Substitutions in a minibinder against a Deinococcus recombinase

The target is a tyrosine-type recombinase/integrase from Deinococcus, possibly a single domain of it.

Target sequence: MAAPRDRALILLCAHGGLRIEEALQLTWKDLDLPGGVLTVQHGTGGKTRRVTLTRTLITALQVLPQEGPVIGSTQTAARQRLQVIAKRAETRYRGWHAFRHYAGTRLVRQTGSFEYAARHLGHSSIETTRVYAKWSDQALNDALAGW

Starting design: SDDDEEAERLSARLKRLLQLPPGSPELKRRLEELKRALKAAGGKSPLIRFVEIYASWVNDDVAAEIVEAVLQ

In silico complex, binder last:
Amino acid sequence: MAAPRDRALILLCAHGGLRIEEALQLTWKDLDLPGGVLTVQHGTGGKTRRVTLTRTLITALQVLPQEGPVIGSTQTAARQRLQVIAKRAETRYRGWHAFRHYAGTRLVRQTGSFEYAARHLGHSSIETTRVYAKWSDQALNDALAGW
Amino acid sequence: SDDDEEAERLSARLKRLLQLPPGSPELKRRLEELKRALKAAGGKSPLIRFVEIYASWVNDDVAAEIVEAVLQ
């Protein structure tokens, strides 16, 4: 069973889609647990973004002491704990980025929208919906014809 | 118009691609086929960014085992 802060950190990445450095920098001011929203203050490019929290993630955060840091760890310590967790689970690990990728595929499956998932993970400049509506590239159409 | 109809058919095919399970060999194969076609067409389509990002997500399936252990 994972320690409460380790569980919360994993879920911040796996459900919330946060980068490890974003999750380690969280303060309680960034969280609106009753409203189910987390604000990432300085993501990539210095932009803020809002992330909707799952009920599982809200519960995992609610059991933490609401004083001091949310996680209270360094990247080095978090990396070491992930290695231990993965060894106990007898699975390979790919670092903290794999949990963000898990969040991405989960969001696409839940919403049917790559654009929604990409935006909530902080990928700017991805506007694929208009591309679908305007696509006329014959090579791409040929590749998809057999699908 | 013909362009609008073609775009709708492409959109529907891509949406079906997104419904495939992330661990599916079919999804991985189709993403590789799409990536090759986009690069052969010059690599300028915005869809190349979609394919590169989504393929990277589906190739990191090992996180699911750890997430499920945490969710007990």
């Amino acid at each position: 069973m994972a320690a409460p802060r380790d569980r919360a950190l994993i879920l911040l990445c796996a459900h919330g889609g946060l980068r490890i450095e974003e999750a380690l920098q969280l303060t309680w001011k960034d969280l609106d647990l009753p409203g189910g929203v987390l604000t990432v203050q300085h993501g990539t490019g210095g932009k803020t973004r809002r992330v909707t929290l799952t009920r599982t993630l809200i519960t995992a955060l609610q059991v933490l002491p609401q004083e001091g840091p949310v996680i209270g760890s360094t990247q080095t310590a978090a990396r070491q704990r992930l290695q231990v967790i993965a060894k106990r689970a007898e699975t390979r690990y790919r670092g903290w980025h794999a949990f963000r990728h898990y969040a991405g595929t989960r969001l696409v499956r839940q919403t049917g929208s790559f654009e929604y998932a990409a935006r909530h993970l902080g990928h700017s400049s991805i506007e694929t919906t208009r591309v679908y509506a305007k696509w006329s590239d014959q090579a791409l159409n040929d590749a998809l014809a057999g699908w | 118009s013909d362009d609008d109809e073609e775009a709708e058919r492409l959109s529907a095919r891509l949406k079906r691609l997104l419904q495939l399970p992330p661990g599916s060999p079919e999804l991985k194969r189709r993403l590789e086929e799409l990536k090759r076609a986009l690069k052969a067409a010059g690599g300028k389509s915005p869809l190349i960014r979609f394919v590169e990002i989504y393929a990277s997500w589906v190739n990191d399936d090992v996180a699911a085992e750890i997430v499920e252990a945490v969710l007990q």

All structures and binding effects described here are computed, not measured.

The binder has 72 residues and four helices. Helices 1 and 2 lie against the target's C-terminal stretch, including Tyr132, Leu144 and Trp147. Helix 3 covers target Phe114 and sets its Trp57 among target His101, Gly104, Val108, Phe114, Ala117, Ala118 and Leu121. The binder's loop residue Asp60 forms a salt bridge with target Arg94, and helix 4 runs across target Phe99 and Tyr102 toward Arg7 and Leu11.

Each step modifies the reference, meaning the best design so far, and is compared with it. Substituted residues always belong to the binder, and the residues they touch to the target.

Step 1. Leu18→Ile, Pro21→Leu and Ser45→Thr are made together. Leu18 rests on target Val108, Ser45 on Trp135, and Pro21 has no steady partner. For this variant, the interface is predicted to bind worse, so the starting design remains the reference. No reliable pose emerges. Isoleucine and threonine branch close to the backbone and may suit these helical sites poorly, but contacts cannot settle the cause.

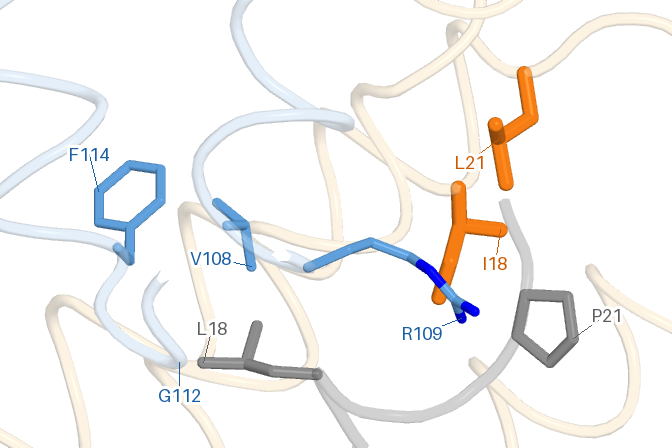
Leu18→Ile and Pro21→Leu, overlaid on the earlier pose near target Val108, Arg109, Gly112 and Phe114, with old side chains gray, new ones orange and target residues blue. These views use one predicted model apiece and draw its polar contacts as dashes; the discussion ignores those that don't recur across predictions.

Step 2. Leu18→Phe and Phe50→Met alter residues lying on target Val108 and Phe114, respectively. The pair is predicted to help binding and becomes the reference. Phe18 spans Val108 and Gly112 and makes a backbone hydrogen bond to Arg109, while Met50 keeps Phe114. Binder Lys15 and Gln19 also reach Gly112 and Arg109. Closer engagement of helix 1 may explain the gain, though neither substitution can claim it alone.

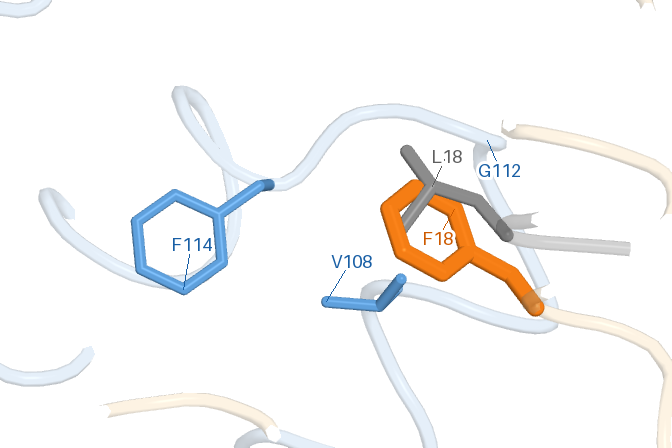
Leu18→Phe beside target Val108, Gly112 and Phe114.

Step 3. Pro46→Ser replaces a helix 3 residue that now only grazes target Glu127. Predicted binding after this substitution is stronger, and Ser46 is carried forward. The serine has no steady partner, while binder Arg49 gains Ile126 and Trp57 loses Val108. The benefit is presumably indirect, perhaps from releasing proline's constraint on the backbone.

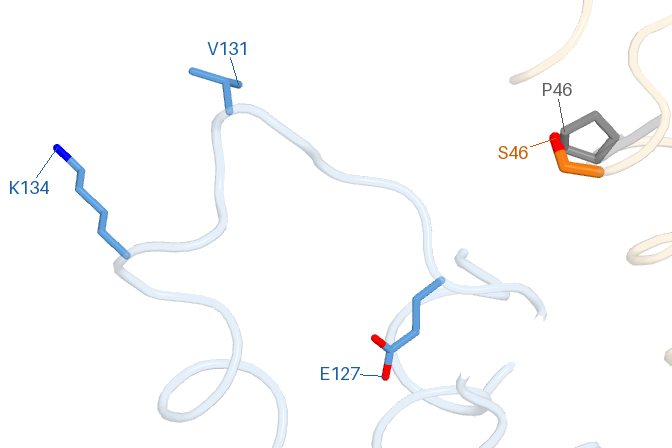
Pro46→Ser near target Glu127, Val131 and Lys134.

Step 4. Phe18→Leu, Tyr54→Phe and Glu65→Lys come together. Phe18 touches target Val108, Arg109 and Gly112; Tyr54 covers Thr105, Val108 and Phe114; Glu65 hydrogen-bonds to Thr91. The computed verdict is a probable improvement, and all three enter the reference. The pose shifts, with Leu18 on Thr105, Val108 and Arg109, Phe54 on Val108 and Phe114, and Lys65 against Thr91. Binder Gln19 loses its bonds to Arg109, but Lys15 packs there, and Ser11 meets Ser113 and hydrogen-bonds to the Phe114 backbone. This reseating of helix 1 plausibly contributes.

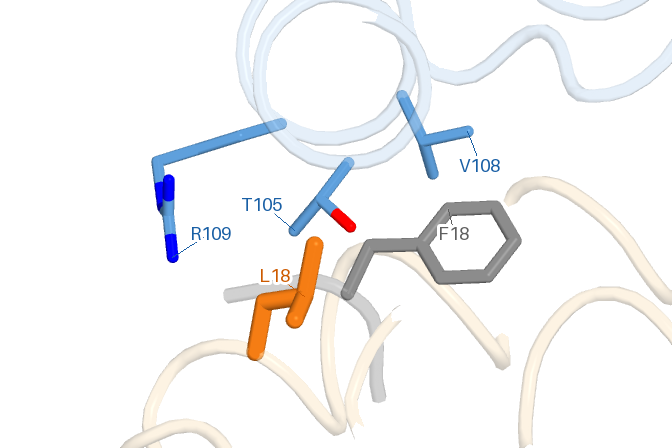
Phe18→Leu by target Thr105, Val108 and Arg109, with the old binder overlaid on the new pose.

Step 5. Trp57→Ser changes the residue nestled among target His101, Gly104, Phe114, Ala117 and Leu121. This variant is predicted to bind far worse and is dropped. Ser57 merely brushes His101 and Thr105, the pose moves, and binder Ser11 and Lys15 lose their new contacts. Serine probably leaves empty a largely nonpolar pocket that the broad indole ring fills.

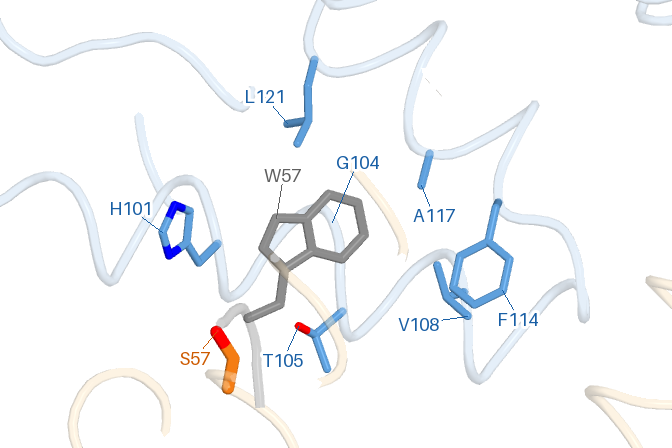
Trp57→Ser among target His101, Gly104, Phe114, Ala117 and Leu121.

Step 6. Ala7→Ile, Ala63→Thr and Lys65→Phe are combined. Ala7 skims target Glu115, Ala63 sits against Ala98, Phe99 and Tyr102, and Lys65 lies on Thr91. The set is predicted to hurt binding greatly, so the reference stands. Ile7 packs on Glu115, but Thr63 has no stable contact and Phe65 hardly reaches Ala89. Binder Val62 and Ala69 also lose contacts, suggesting that added bulk unseats helix 4.

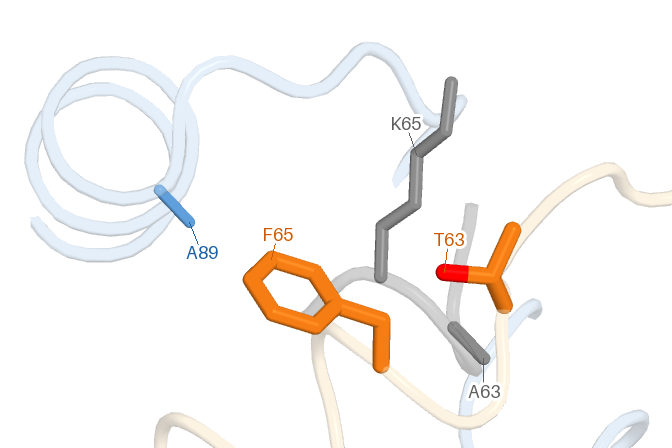
Ala63→Thr and Lys65→Phe with target Ala89, the old binder overlaid on the new pose.

Step 7. Ala7→Lys, Trp57→Met and Leu71→Phe affect the light touch on target Glu115, the tryptophan pocket and the packing on target Leu11. Modelled binding afterward is far weaker, and none is kept. The variant has no dependable pose. Given step 5, losing the indole is a likely contributor, though methionine is not tested alone.

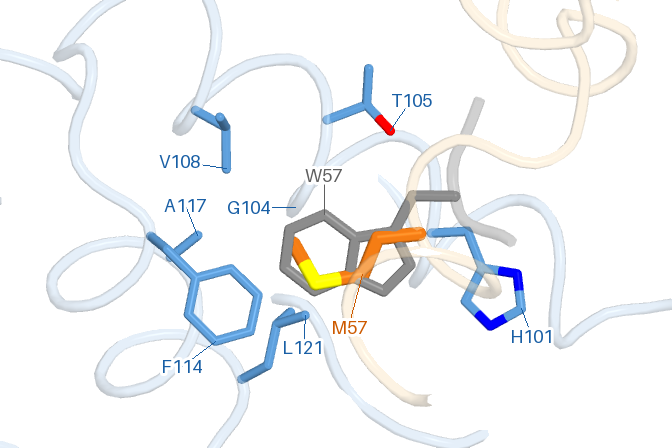
Trp57→Met by target His101, Gly104, Phe114 and Leu121.

Step 8. Lys15→Met, Pro22→Gln and Ala63→Pro are introduced. Lys15 lies on target Arg109 and Gly112, Pro22 grazes Arg109, and Ala63 faces Ala98, Phe99 and Tyr102. The prediction is a probable large impairment, leaving the reference unchanged. Met15 trades Arg109 for Val108, Gln22 hydrogen-bonds to Arg109, and Pro63 keeps alanine's partners, though binder Val58 and Lys65 lose theirs. Proline may strain helix 4, but the contacts single out no cause.

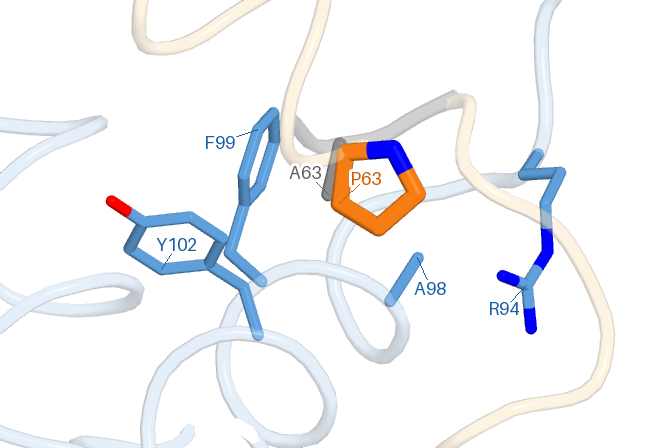
Ala63→Pro beside target Arg94, Ala98, Phe99 and Tyr102.

Step 9. Glu8→Lys reverses the charge of a helix 1 residue with no steady target contact. This variant is predicted to bind about as well as the reference and is not adopted. Lys8 reaches Tyr132, while binder Ala69 leaves Ala89. The position seems peripheral, and an added contact need not bring a gain.

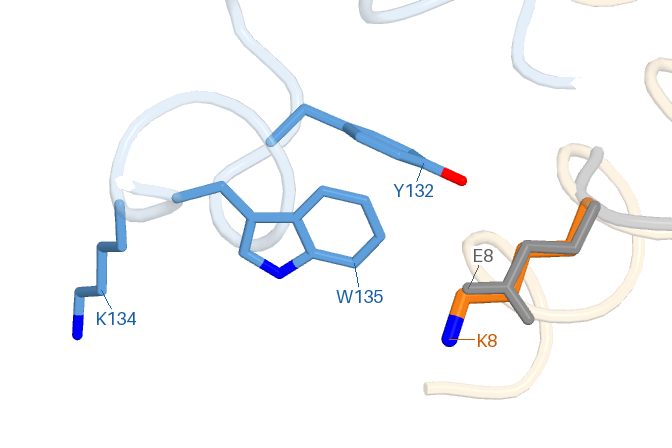
Glu8→Lys near target Tyr132, Lys134 and Trp135.

Step 10. Glu8→Val, Ser11→Thr and Ile53→Leu are applied. Glu8 has no regular partner, Ser11 touches target Ser113 and hydrogen-bonds to Glu115 and the Phe114 backbone, and Ile53 packs on Phe114. Together they are predicted to hurt binding badly and are discarded. Val8 skims Val131, Thr11 bonds to Tyr132 instead, and Leu53 moves to Ile126. Even these conservative swaps at 11 and 53 accompany lost contacts with Phe114, a plausible source of the decline.

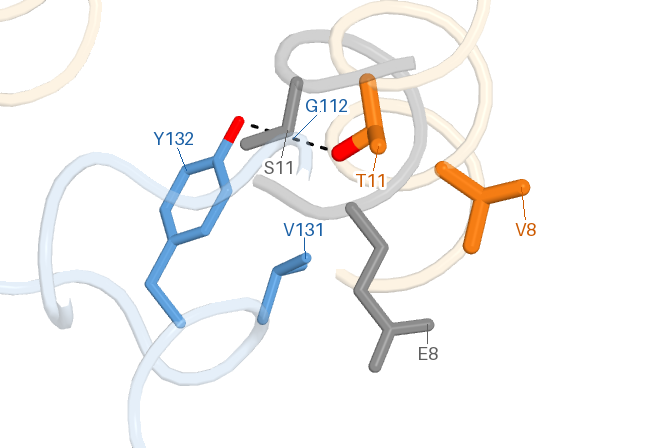
Ser11→Thr and Glu8→Val near target Gly112, Val131 and Tyr132, with the old binder overlaid on the new pose.

Step 11. Phe54→Tyr, Ser56→Glu and Leu71→Ile are made. Phe54 covers target Val108 and Phe114, Ser56 has a backbone hydrogen bond to His101, and Leu71 meets target Leu11. Computed binding is much weaker, so the reference holds. Tyr54 and Ile71 keep those partners, while Glu56 packs on His101 without the bond. Binder Ser11 loses Ser113 and Phe114, and Lys15 loses Arg109. This partly reverses step 4, hinting that the tyrosine hydroxyl affects how helix 1 sits.

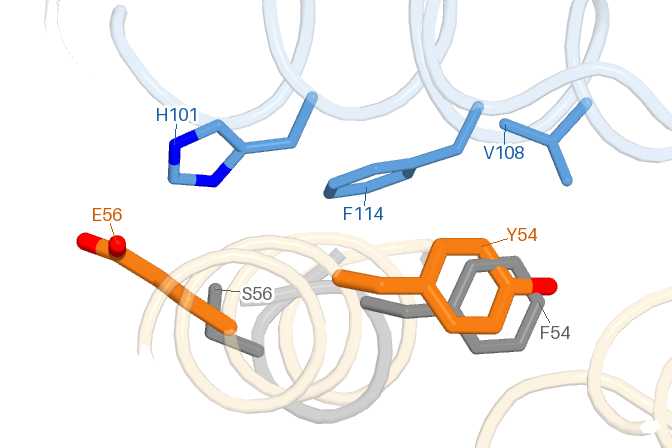
Phe54→Tyr and Ser56→Glu by target His101, Val108 and Phe114.

Step 12. Glu8→Leu, Leu14→Val and Val62→Ile come next. Glu8 lacks a steady contact, Leu14 brushes target Val108, and Val62 lies on Arg92 and Arg94. The modelled result is a probable severe impairment, and the variant is set aside. Leu8 finds no partner, Val14 reaches Phe114, and Ile62 adds Thr91. However, the pose shifts and the Ser11 and Lys15 contacts from step 4 go, which may outweigh the new packing.

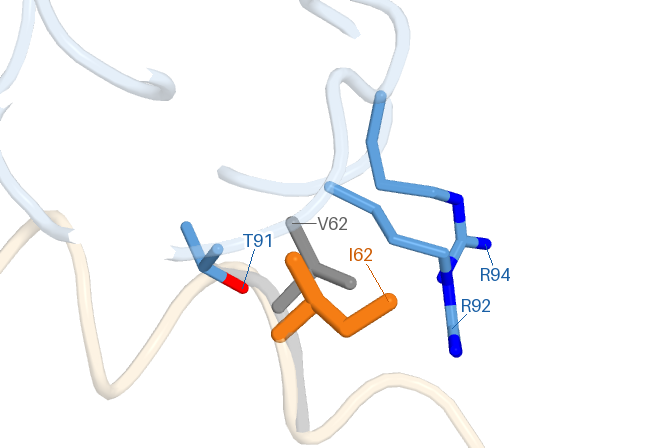
Val62→Ile against target Thr91, Arg92 and Arg94.

Step 13. Leu18→Ser, Arg49→Glu and Asp60→Leu are combined. Leu18 packs on target Thr105, Val108 and Arg109, Arg49 now has no steady partner, and Asp60 pairs with Arg94. The variant is predicted to bind far worse and is not retained. Ser18 offers only a backbone bond to Arg109, and Leu60 touches Arg94 without a charge. Glu49 gains Ser125 and Ile126, apparently too little to repay the lost packing and salt bridge.

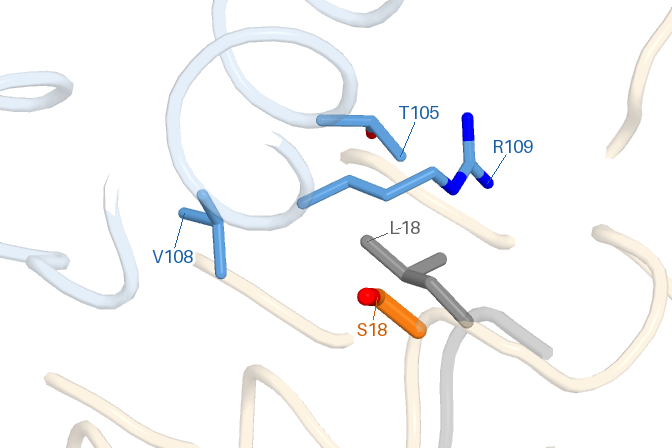
Leu18→Ser beside target Thr105, Val108 and Arg109.

Step 14. Met50→Val and Trp57→Leu alter residues that share target Phe114, with Trp57 also filling its pocket. The pair is expected to hurt binding substantially, and the reference stays. Val50 only grazes Thr128 and Tyr132, while Leu57 retains Gly104 and makes a backbone bond to Thr105. Both leave Phe114. As with serine and methionine at 57, the smaller side chain seems a poor stand-in for tryptophan.

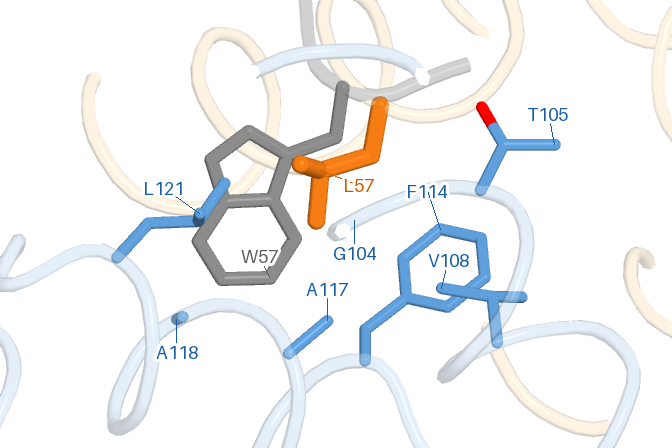
Trp57→Leu among target Gly104, Thr105, Phe114 and Leu121, with the old binder overlaid on the new pose.

Step 15. Ala7→Ser and Val70→Pro are paired. Ala7 skims target Glu115, while Val70 packs on target Ala2 and Arg7 and makes a backbone hydrogen bond to the latter. Predicted binding is far weaker, and both are dropped. Ser7 bonds to Glu115 and binder Glu68 to Tyr102, but Pro70 holds no contact. Proline lacks the amide hydrogen a helix needs and probably distorts the end of helix 4.

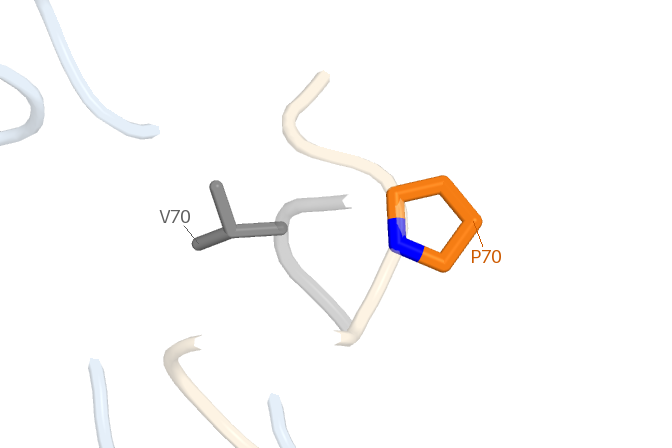
Val70→Pro, with the old binder overlaid on the new pose and no target residue close enough to draw.

Step 16. Leu18→Met, Arg49→Asn and Leu71→Phe are made. Leu18 spans target Thr105, Val108 and Arg109, Arg49 lacks a partner, and Leu71 touches target Leu11. Computation indicates a probable large impairment, so nothing changes in the reference. Asn49 stays unengaged and Phe71 keeps Leu11, but Met18 holds only Arg109. Binder Lys15 loses that arginine, so a looser helix 1 is one possible explanation.

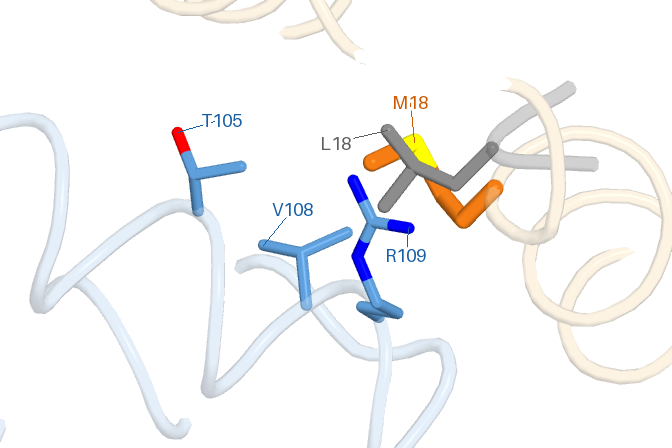
Leu18→Met by target Thr105, Val108 and Arg109.

Step 17. Lys15→Met and Ala63→Arg change residues resting on target Arg109 and Gly112, and on Ala98, Phe99 and Tyr102, respectively. This variant is predicted to bind much worse and is discarded. Met15 again exchanges Arg109 for Val108, Arg63 loses Tyr102, and binder Asp60 no longer packs on Arg94. Together with the threonine and proline variants, this suggests little room at 63, although none isolates that position.

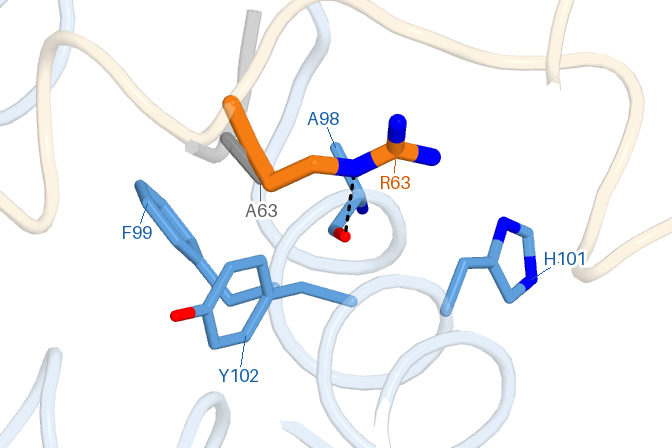
Ala63→Arg near target Ala98, Phe99, His101 and Tyr102.

Step 18. Ser11→Asp and Phe54→Met replace the serine engaging target Ser113, Phe114 and Glu115 and the ring covering Val108 and Phe114. They are predicted to hurt binding greatly and are not kept. Asp11 scarcely touches Gly112, and Met54 keeps only Phe114. The pose shifts, bringing helix 1 against Leu140, Leu144 and Trp147, much as at the start. Repulsion between aspartate and target Glu115 may contribute.

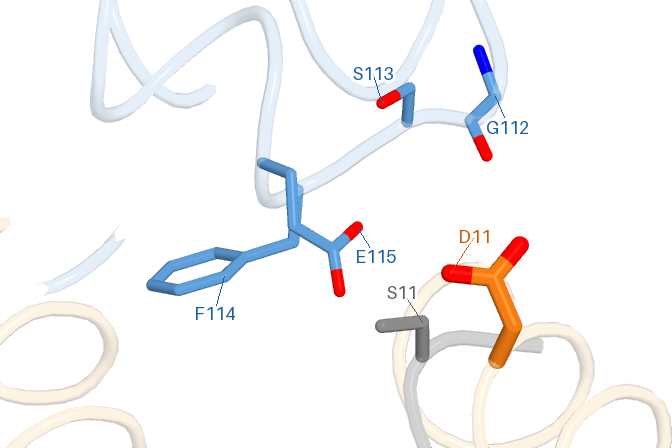
Ser11→Asp beside target Gly112, Ser113, Phe114 and Glu115.

Step 19. Ser11→Tyr, Met50→Phe and Val62→Ala are combined. Ser11 bonds to target Phe114 and Glu115, Met50 packs on Phe114, and Val62 on Arg92 and Arg94. Modelled binding is far weaker, so the reference remains. Tyr11 lies on Phe114 without the hydrogen bonds, Phe50 adds Ile126, and Ala62 keeps only Arg92. Binder Ile53 loses Phe114, perhaps crowded out by the new rings.

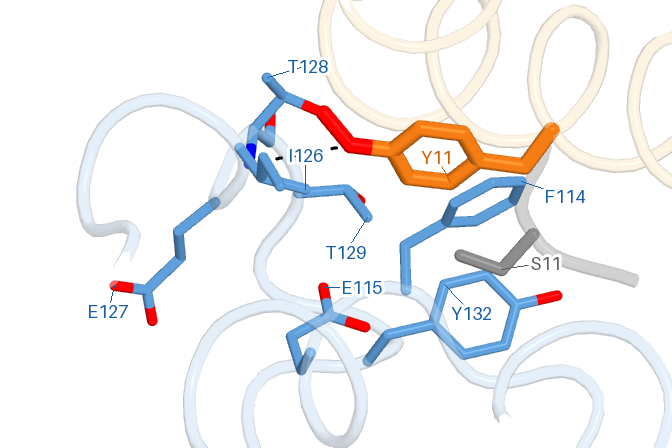
Ser11→Tyr near target Phe114, Glu115, Ile126 and Tyr132.

The best design overall is the reference from step 4, predicted to bind far better than the start and with a confidently modelled interface. It carries Pro46→Ser, Phe50→Met, Tyr54→Phe and Glu65→Lys, with position 18 back at leucine.

Final design: SDDDEEAERLSARLKRLLQLPPGSPELKRRLEELKRALKAAGGKSSLIRMVEIFASWVNDDVAAKIVEAVLQ

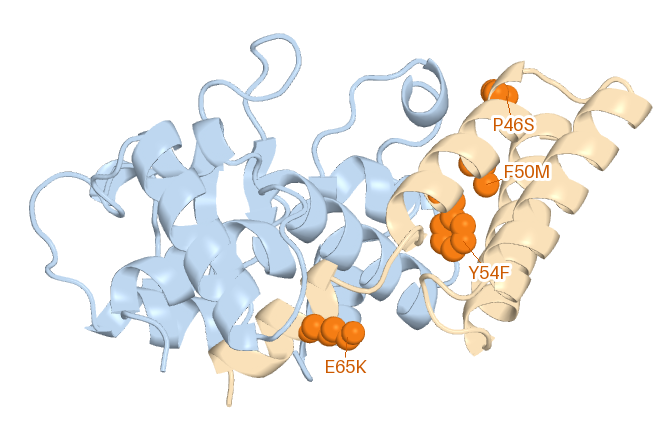
The final complex, with the target pale blue, the binder pale orange and side chains that differ from the start as orange spheres.

Against this target, the predictions favor tryptophan at binder position 57, filling the pocket between target His101 and Leu121, with nonpolar Met50, Ile53 and Phe54 around target Phe114. Serine in place of proline at 46 appears to help indirectly. The remaining preferences rest on combined substitutions and are less certain. Helix 1 fares best with a small hydrogen-bonding serine at 11, and with Lys15 and Leu18 lying along the target surface from Thr105 to Gly112. An acidic residue at 60 suits target Arg94. Helix 4 favors a small Ala63 against target Phe99 and Tyr102, supported by aliphatic residues at 62, 66, 67, 70 and 71. The predictions argue against shrinking 57, enlarging or charging 11 and 63, putting proline in helix 4, and trading these central contacts for new ones at the edge.